# Reading a nanobody interface on a Dabb family protein

The surface this nanobody covers is a mostly helical patch on a Dabb family protein from Eubacteriales, with a strand along one edge and charged side chains scattered among hydrophobic ones. All structures and effects on binding here are a prediction model's presumably reasonable guesses, not measurements.

Target sequence: MMITHVVFFKMKSEALGKTGNENAQELAEKFQKISEKIPGVISTETGHNYNREERFYDMCLNQKFESKEALEKYLVHPLHLKVREFVFQVIDHRIVVDYEFH

Starting nanobody: QVQLVESGGGLVQAGDSLTLSCAASGRIKSFEIAGWFRQHPGKEREFVASISRGGHVTYYADSVKGRFTISRDDVKNMVYLQMNSLKPEDTAVYYCAADSASPDDDDGPFLYYWGQGTQVTVSS

Predicted starting complex, target first:
Amino acid sequence: MMITHVVFFKMKSEALGKTGNENAQELAEKFQKISEKIPGVISTETGHNYNREERFYDMCLNQKFESKEALEKYLVHPLHLKVREFVFQVIDHRIVVDYEFH
Amino acid sequence: QVQLVESGGGLVQAGDSLTLSCAASGRIKSFEIAGWFRQHPGKEREFVASISRGGHVTYYADSVKGRFTISRDDVKNMVYLQMNSLKPEDTAVYYCAADSASPDDDDGPFLYYWGQGTQVTVSS
Repeated sequence: MMITHVVFFKMKSEALGKTGNENAQELAEKFQKISEKIPGVISTETGHNYNREERFYDMCLNQKFESKEALEKYLVHPLHLKVREFVFQVIDHRIVVDYEFH
Repeated sequence: QVQLVESGGGLVQAGDSLTLSCAASGRIKSFEIAGWFRQHPGKEREFVASISRGGHVTYYADSVKGRFTISRDDVKNMVYLQMNSLKPEDTAVYYCAADSASPDDDDGPFLYYWGQGTQVTVSS
């Protein structure tokens, strides 16, 4: 059973001397880069919300993994943990959905 | 507000062992993932070890493989780093980091928390 891992991010309006939009773009690039290097990642898609009102989340990460084990390994992989360090500095909050697919 | 608190650091001799512990100071229902990092004087923080939810997957930096073991106690919401055969090169401030796994935690869901650090000094 393959896994879809979906994350929605609400960005801080400003962090690390950059706007939320700038940090969201950098975050998306970081996820794309590590996905090329970590085994078991089938695909990684990022999307920036074109709706910019306060009630909307700012970006989406949609990733597919070969298995639950592949997702588990990804989450604790050193490259992913380095990206999580950046996430902590630039987001207000996130929500996550993980589901199986065929 | 949740803070992680490291303990167990100190001054030891080369070849000694230490156990570092990491606890949450606020209300956390459970950790998702956790890791240990360290910062040598004048250098950027570097990865040491990580552990998955349930403890089934671990990673170690090459420099500590075979000497350090990460573990967790999900009943106590504790994360540990057993450090054996310590070398002077292991001298650093050690930080734990962890995700909350619950929307009920004090600061809200799924944040990544860092501790203030604990000093480990290994003399030759």

Numbering runs sequentially along each chain, not by an antibody scheme. Each trial makes a substitution in the parent, the best design so far. The binder's variable loops are called CDR1, CDR2 and CDR3.

## Asp99Ile

What happens when an acidic CDR3 residue becomes hydrophobic? Predicted affinity falls. Asp99 forms salt bridges with target Arg84 and Arg94, whereas isoleucine only rests against Arg84. Nonpolar contact seems a poor replacement for charge pairing here.

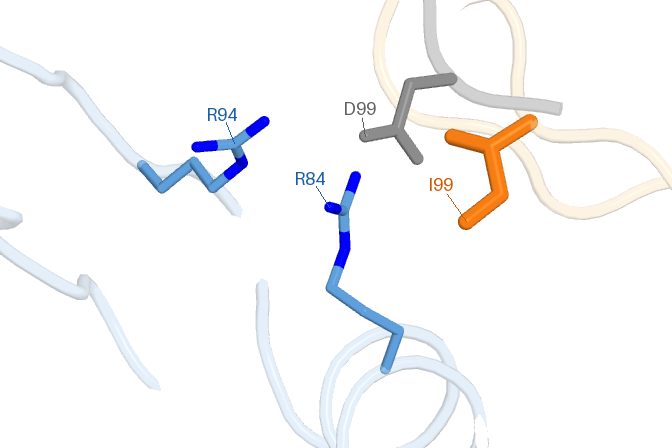
Asp99Ile, with the old side chain in gray, the new one in orange, and target Arg84 and Arg94 in blue. Dashes in these pictures mark polar contacts in a single prediction; a bond that most other predictions lack is treated as absent in the text.

## Tyr59Asn

Can a small amide stand in for a CDR2 tyrosine? The substitution is predicted to be very damaging. Tyr59 lies across target Lys73, Val76, His77 and Pro78, while asparagine merely grazes Val76, His77 and Pro78. It is probably too short to cover this surface.

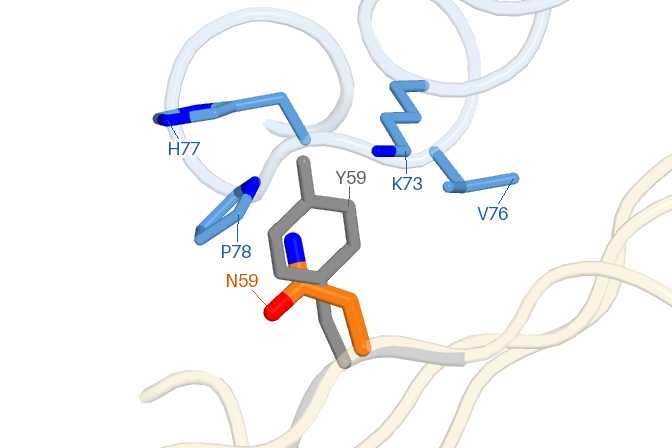
Tyr59Asn beside target Lys73, Val76, His77 and Pro78.

## Ser102Gly

Does removing this CDR3 side chain matter? The change is predicted to be harmless, without benefit, so the parent stays. Neither serine nor glycine makes lasting contact with the target.

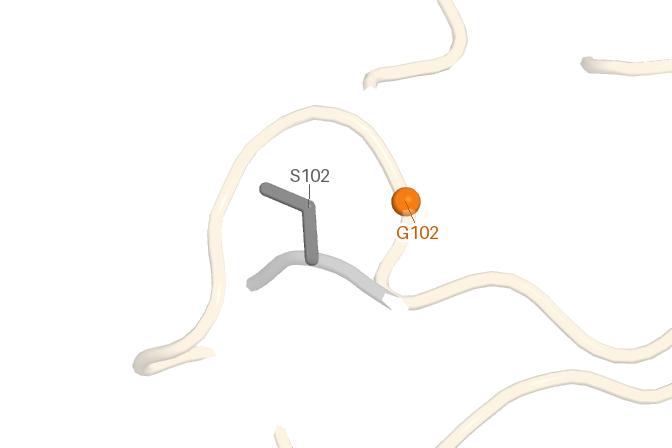
Ser102Gly, with the old binder overlaid on the new pose and no target residue close enough to draw.

## Tyr112Thr

Suppose a CDR3 tyrosine gives way to a smaller alcohol? The modelled interface deteriorates. Tyr112 leans on target Arg84 and Phe88. Threonine still meets Phe88 and hydrogen-bonds to Arg84, but that apparently fails to repay the loss of the longer side chain.

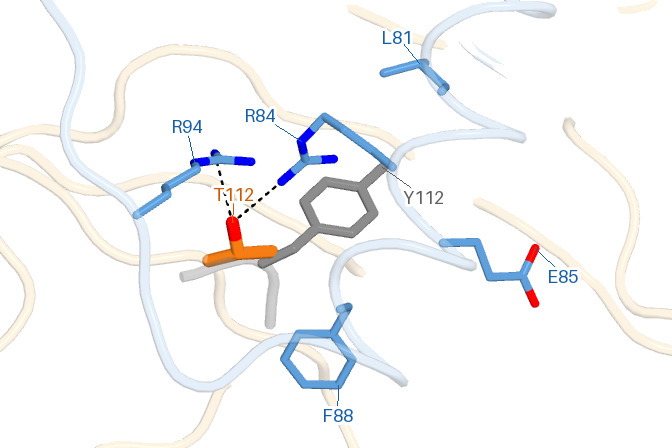
Tyr112Thr among target Leu81, Arg84, Glu85, Phe88 and Arg94.

## Ile51Phe

How does extra bulk at the start of CDR2 fare? By the model, this design is less likely to bind. Either residue only brushes target Val76, yet binder Ile33 loses its packing against target Arg84, as does binder Trp114 against target Glu85. The ring may act indirectly, by disturbing the nanobody's own structure.

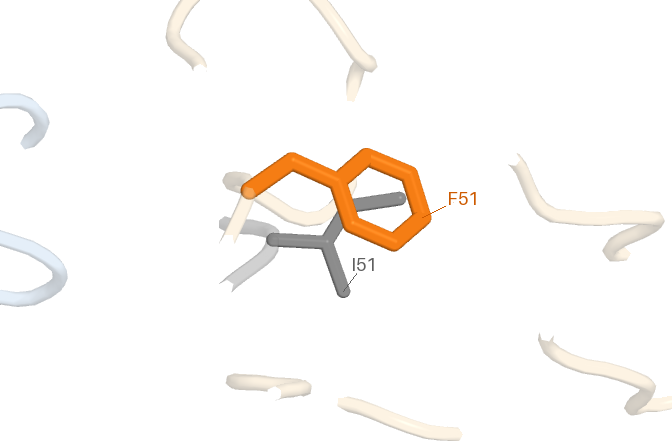
Ile51Phe, with no target residue near enough to show.

## Tyr112Glu

What about an acid in place of the CDR3 tyrosine? It is predicted to be tolerated, about level with the parent, and is not kept. Glutamate retains contact with target Phe88 but no longer packs against Arg84, and binder Asp99 loses its salt bridge to target Arg94. A negative charge near these arginines might compensate, though no new salt bridge appears.

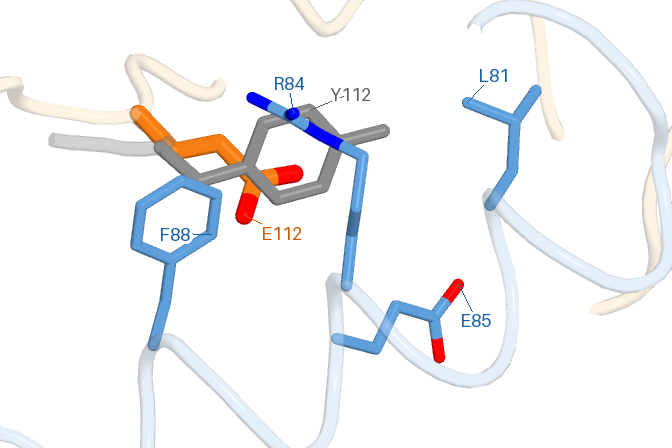
Tyr112Glu with target Leu81, Arg84, Glu85 and Phe88.

## Ser52Pro

What does a proline do within CDR2? Predicted affinity falls sharply. Ser52 hydrogen-bonds to target Glu72 and touches Val76; with proline, the model cannot place the binder reliably. The ring may restrict the backbone to an unsuitable shape, but there are no trustworthy new contacts to examine.

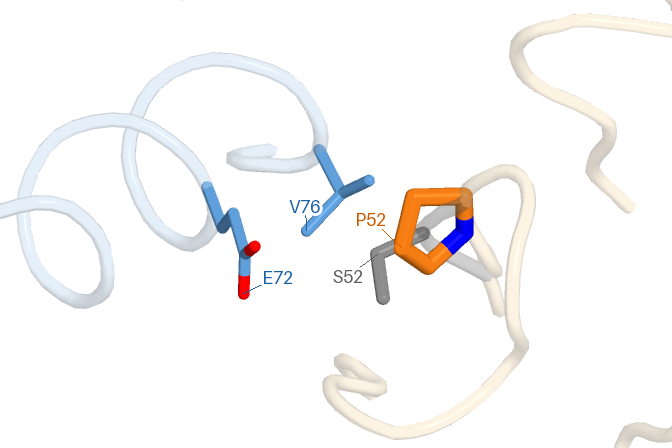
Ser52Pro near target Glu72 and Val76.

## Ser52Gly

And glycine at the same position? The modelled interface improves, and Ser52Gly is carried forward. Glycine gives up the bond to target Glu72 and only skims Val76. Elsewhere, binder Tyr59 gains a hydrogen bond to target His77, and binder Asp99 reaches target Phe88 while losing its bridge to Arg94. Binder Ile33 and Val57 also come away from target Val76. Given proline's result, backbone freedom or reduced bulk may let the loop settle more favorably.

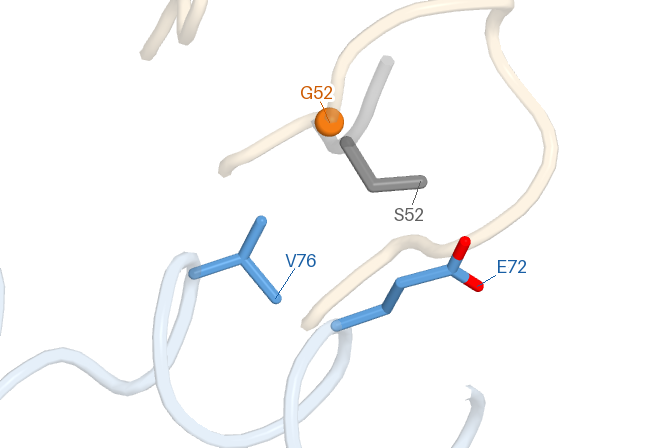
Ser52Gly near target Glu72 and Val76.

## Tyr59Asn revisited

Does asparagine behave differently in the altered CDR2? It is again predicted to be harmful, though less severely. Tyrosine's hydrogen bond to target His77 and its packing against His77 and Pro78 give way to glancing contacts. Binder Trp114 gains a hydrogen bond to target Glu85, apparently too little compensation.

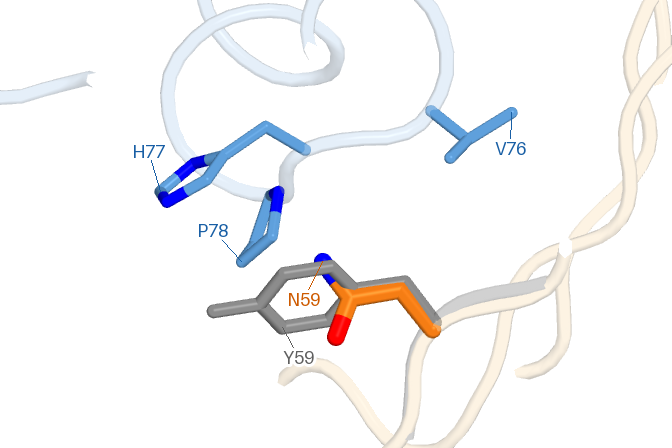
Tyr59Asn beside target Val76, His77 and Pro78.

## Tyr112Val

Would a compact hydrophobic residue serve at this CDR3 site? The model makes binding much less likely. In this parent, Tyr112 spans target Glu85 and Phe88, while valine reaches only Phe88. Binder Tyr59 also loses its bond to target His77, although binder Ile33 and Val57 gain packing. Like threonine, valine may be too short and branched.

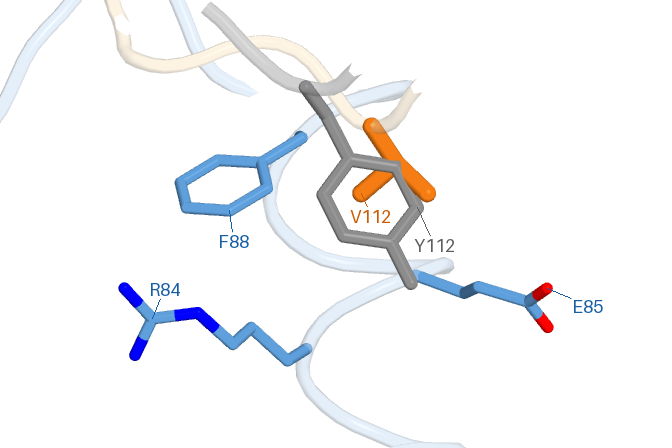
Tyr112Val with target Arg84, Glu85 and Phe88.

## Asp99Ile revisited

How does isoleucine fare at this CDR3 position in the current parent? The substitution is predicted to be damaging. It preserves contact with target Phe88 but reduces the Arg84 salt bridge to simple packing. Since predicted affinity drops in both parents, pairing with Arg84 looks like aspartate's main contribution.

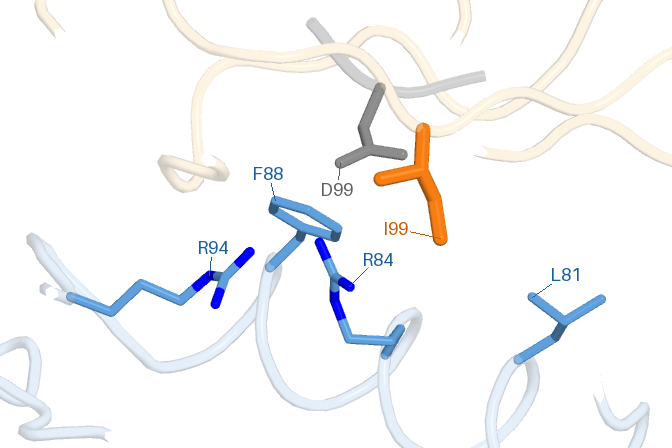
Asp99Ile among target Leu81, Arg84, Phe88 and Arg94.

## Tyr112Phe

What if the CDR3 tyrosine loses only its hydroxyl? Predicted affinity falls. Phenylalanine still lies against target Glu85 and Phe88, and binder Trp114 even gains a hydrogen bond to that glutamate. The contacts do not explain the result, though it suggests the polar tip matters.

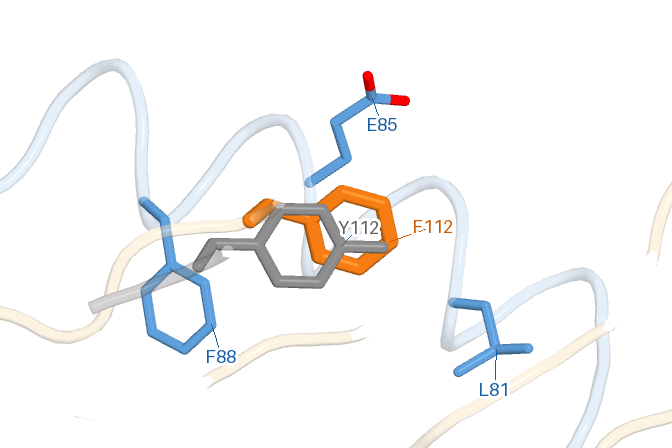
Tyr112Phe beside target Leu81, Glu85 and Phe88.

## Pro109Ile

Does CDR3 depend on its proline? Isoleucine is predicted to be tolerated, with no clear gain, and the parent is retained. Proline touches Asp92 and His93 on the target strand, while isoleucine keeps only His93. The Asp92 contact therefore seems dispensable.

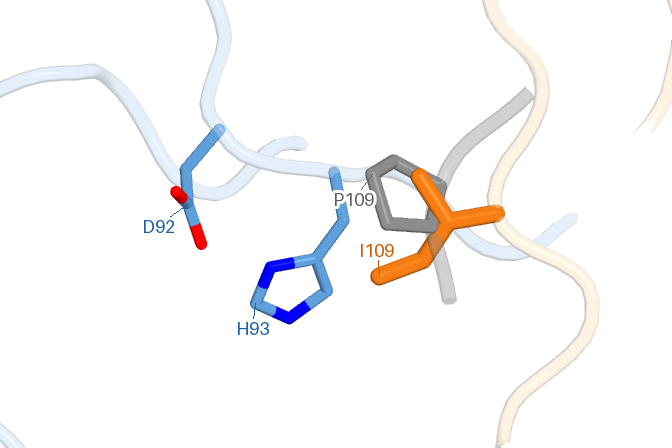
Pro109Ile next to target Asp92 and His93.

## Ile33Asp

What follows from putting a charge at this CDR1 position? The modelled interface deteriorates. Isoleucine sits against target Leu75; aspartate instead meets Val76 and forms a salt bridge with Arg84. Other contacts rearrange, with binder Tyr59 hydrogen-bonding to the target's Lys73 backbone instead of His77. Stripping water from a carboxylate beside hydrophobic residues may cost more than the bridge returns.

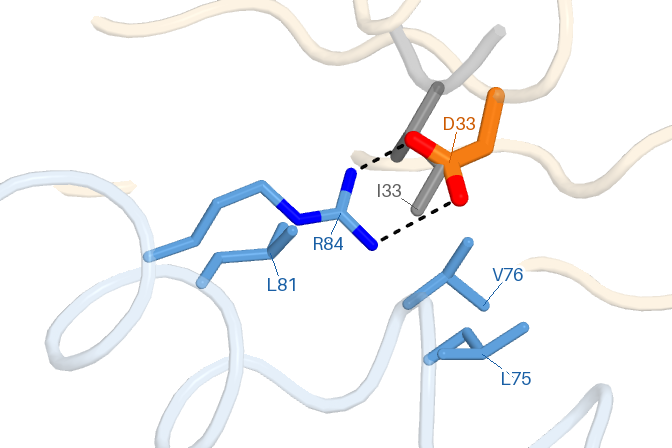
Ile33Asp among target Leu75, Val76, Leu81 and Arg84.

## Leu111Gly

What comes of trimming a CDR3 leucine to glycine? This is predicted to be advantageous, and Leu111Gly joins the parent. Leucine has no persistent target contact, whereas glycine lightly brushes target Phe88, and binder Trp114 gains a hydrogen bond to target Glu85. That bond also appears in unfavorable trials, so a more relaxed loop may be part of the explanation.

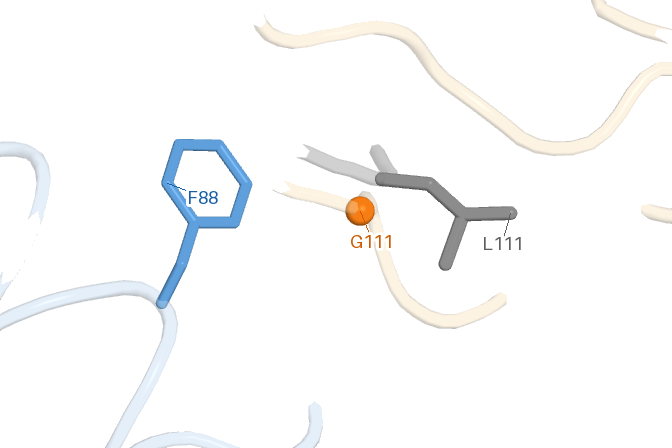
Leu111Gly beside target Phe88.

## Gly54Leu

What if a CDR2 glycine acquires a bulky side chain? Predicted affinity is essentially unchanged, and the substitution is not kept. Neither residue engages the target consistently, so the added hydrophobic surface presumably finds no partner.

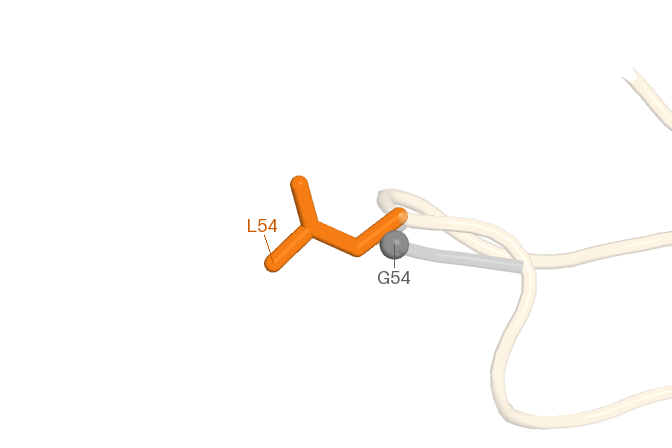
Gly54Leu, with no target residue close enough to draw.

## Tyr112Lys

Can a long, positive side chain replace the CDR3 tyrosine? It is predicted to be very harmful. Lysine loses tyrosine's hold on target Glu85 and Phe88, finds no stable partner, and the binder shifts. Binder Asp99 and Phe110 also leave target Phe88, while contacts around target Lys73 and Val76 rearrange. Since glutamate is tolerated in an earlier parent, repulsion from target Arg84 is a plausible cause.

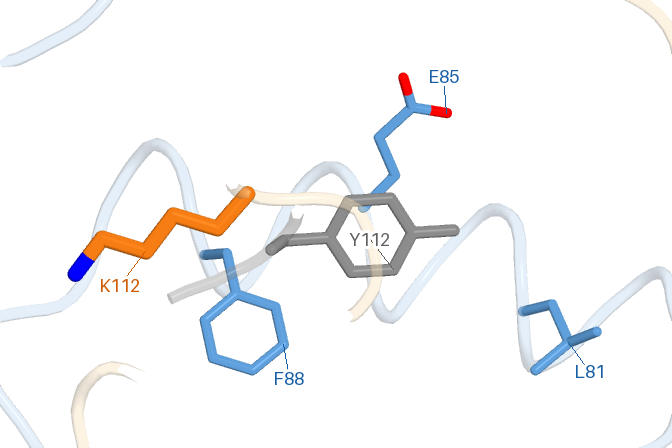
Tyr112Lys with target Leu81, Glu85 and Phe88.

## Ser52Gly + Leu111Gly

The best design overall carries Ser52Gly + Leu111Gly. By the model, it is far more likely to bind than the starting nanobody, and its interface is predicted with confidence.

Final nanobody: QVQLVESGGGLVQAGDSLTLSCAASGRIKSFEIAGWFRQHPGKEREFVASIGRGGHVTYYADSVKGRFTISRDDVKNMVYLQMNSLKPEDTAVYYCAADSASPDDDDGPFGYYWGQGTQVTVSS

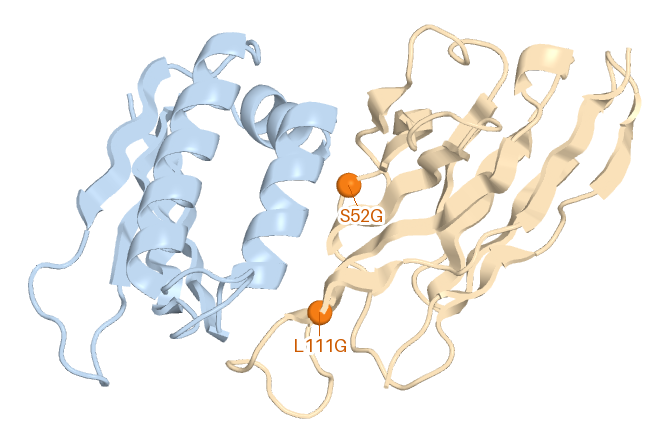
The final complex, with the target in pale blue, the binder in pale orange, and Ser52Gly + Leu111Gly as orange spheres.

So what does this target want from a binder? The predictions favor a broad aromatic side chain at binder position 59 over target Val76, His77 and Pro78, an acid at 99 facing target Arg84, and a hydrophobic residue at 33 against target Leu75. At 112 they favor tyrosine beside target Glu85 and Phe88, with glutamate the only tolerated replacement among those tried.

Other modelled contacts remain untested by substitution. Binder Phe47 covers target Pro78 and Leu81, binder Phe110 meets target Phe88 and Arg94, and binder Trp114 bonds to target Glu85.

Around these contacts, the predictions favor glycine at binder positions 52 and 111, perhaps because it helps the loops settle. They argue against proline at 52, phenylalanine at 51, asparagine at 59, aspartate at 33 and isoleucine at 99, and against a short branched side chain, a ring without its hydroxyl or a positive charge at 112.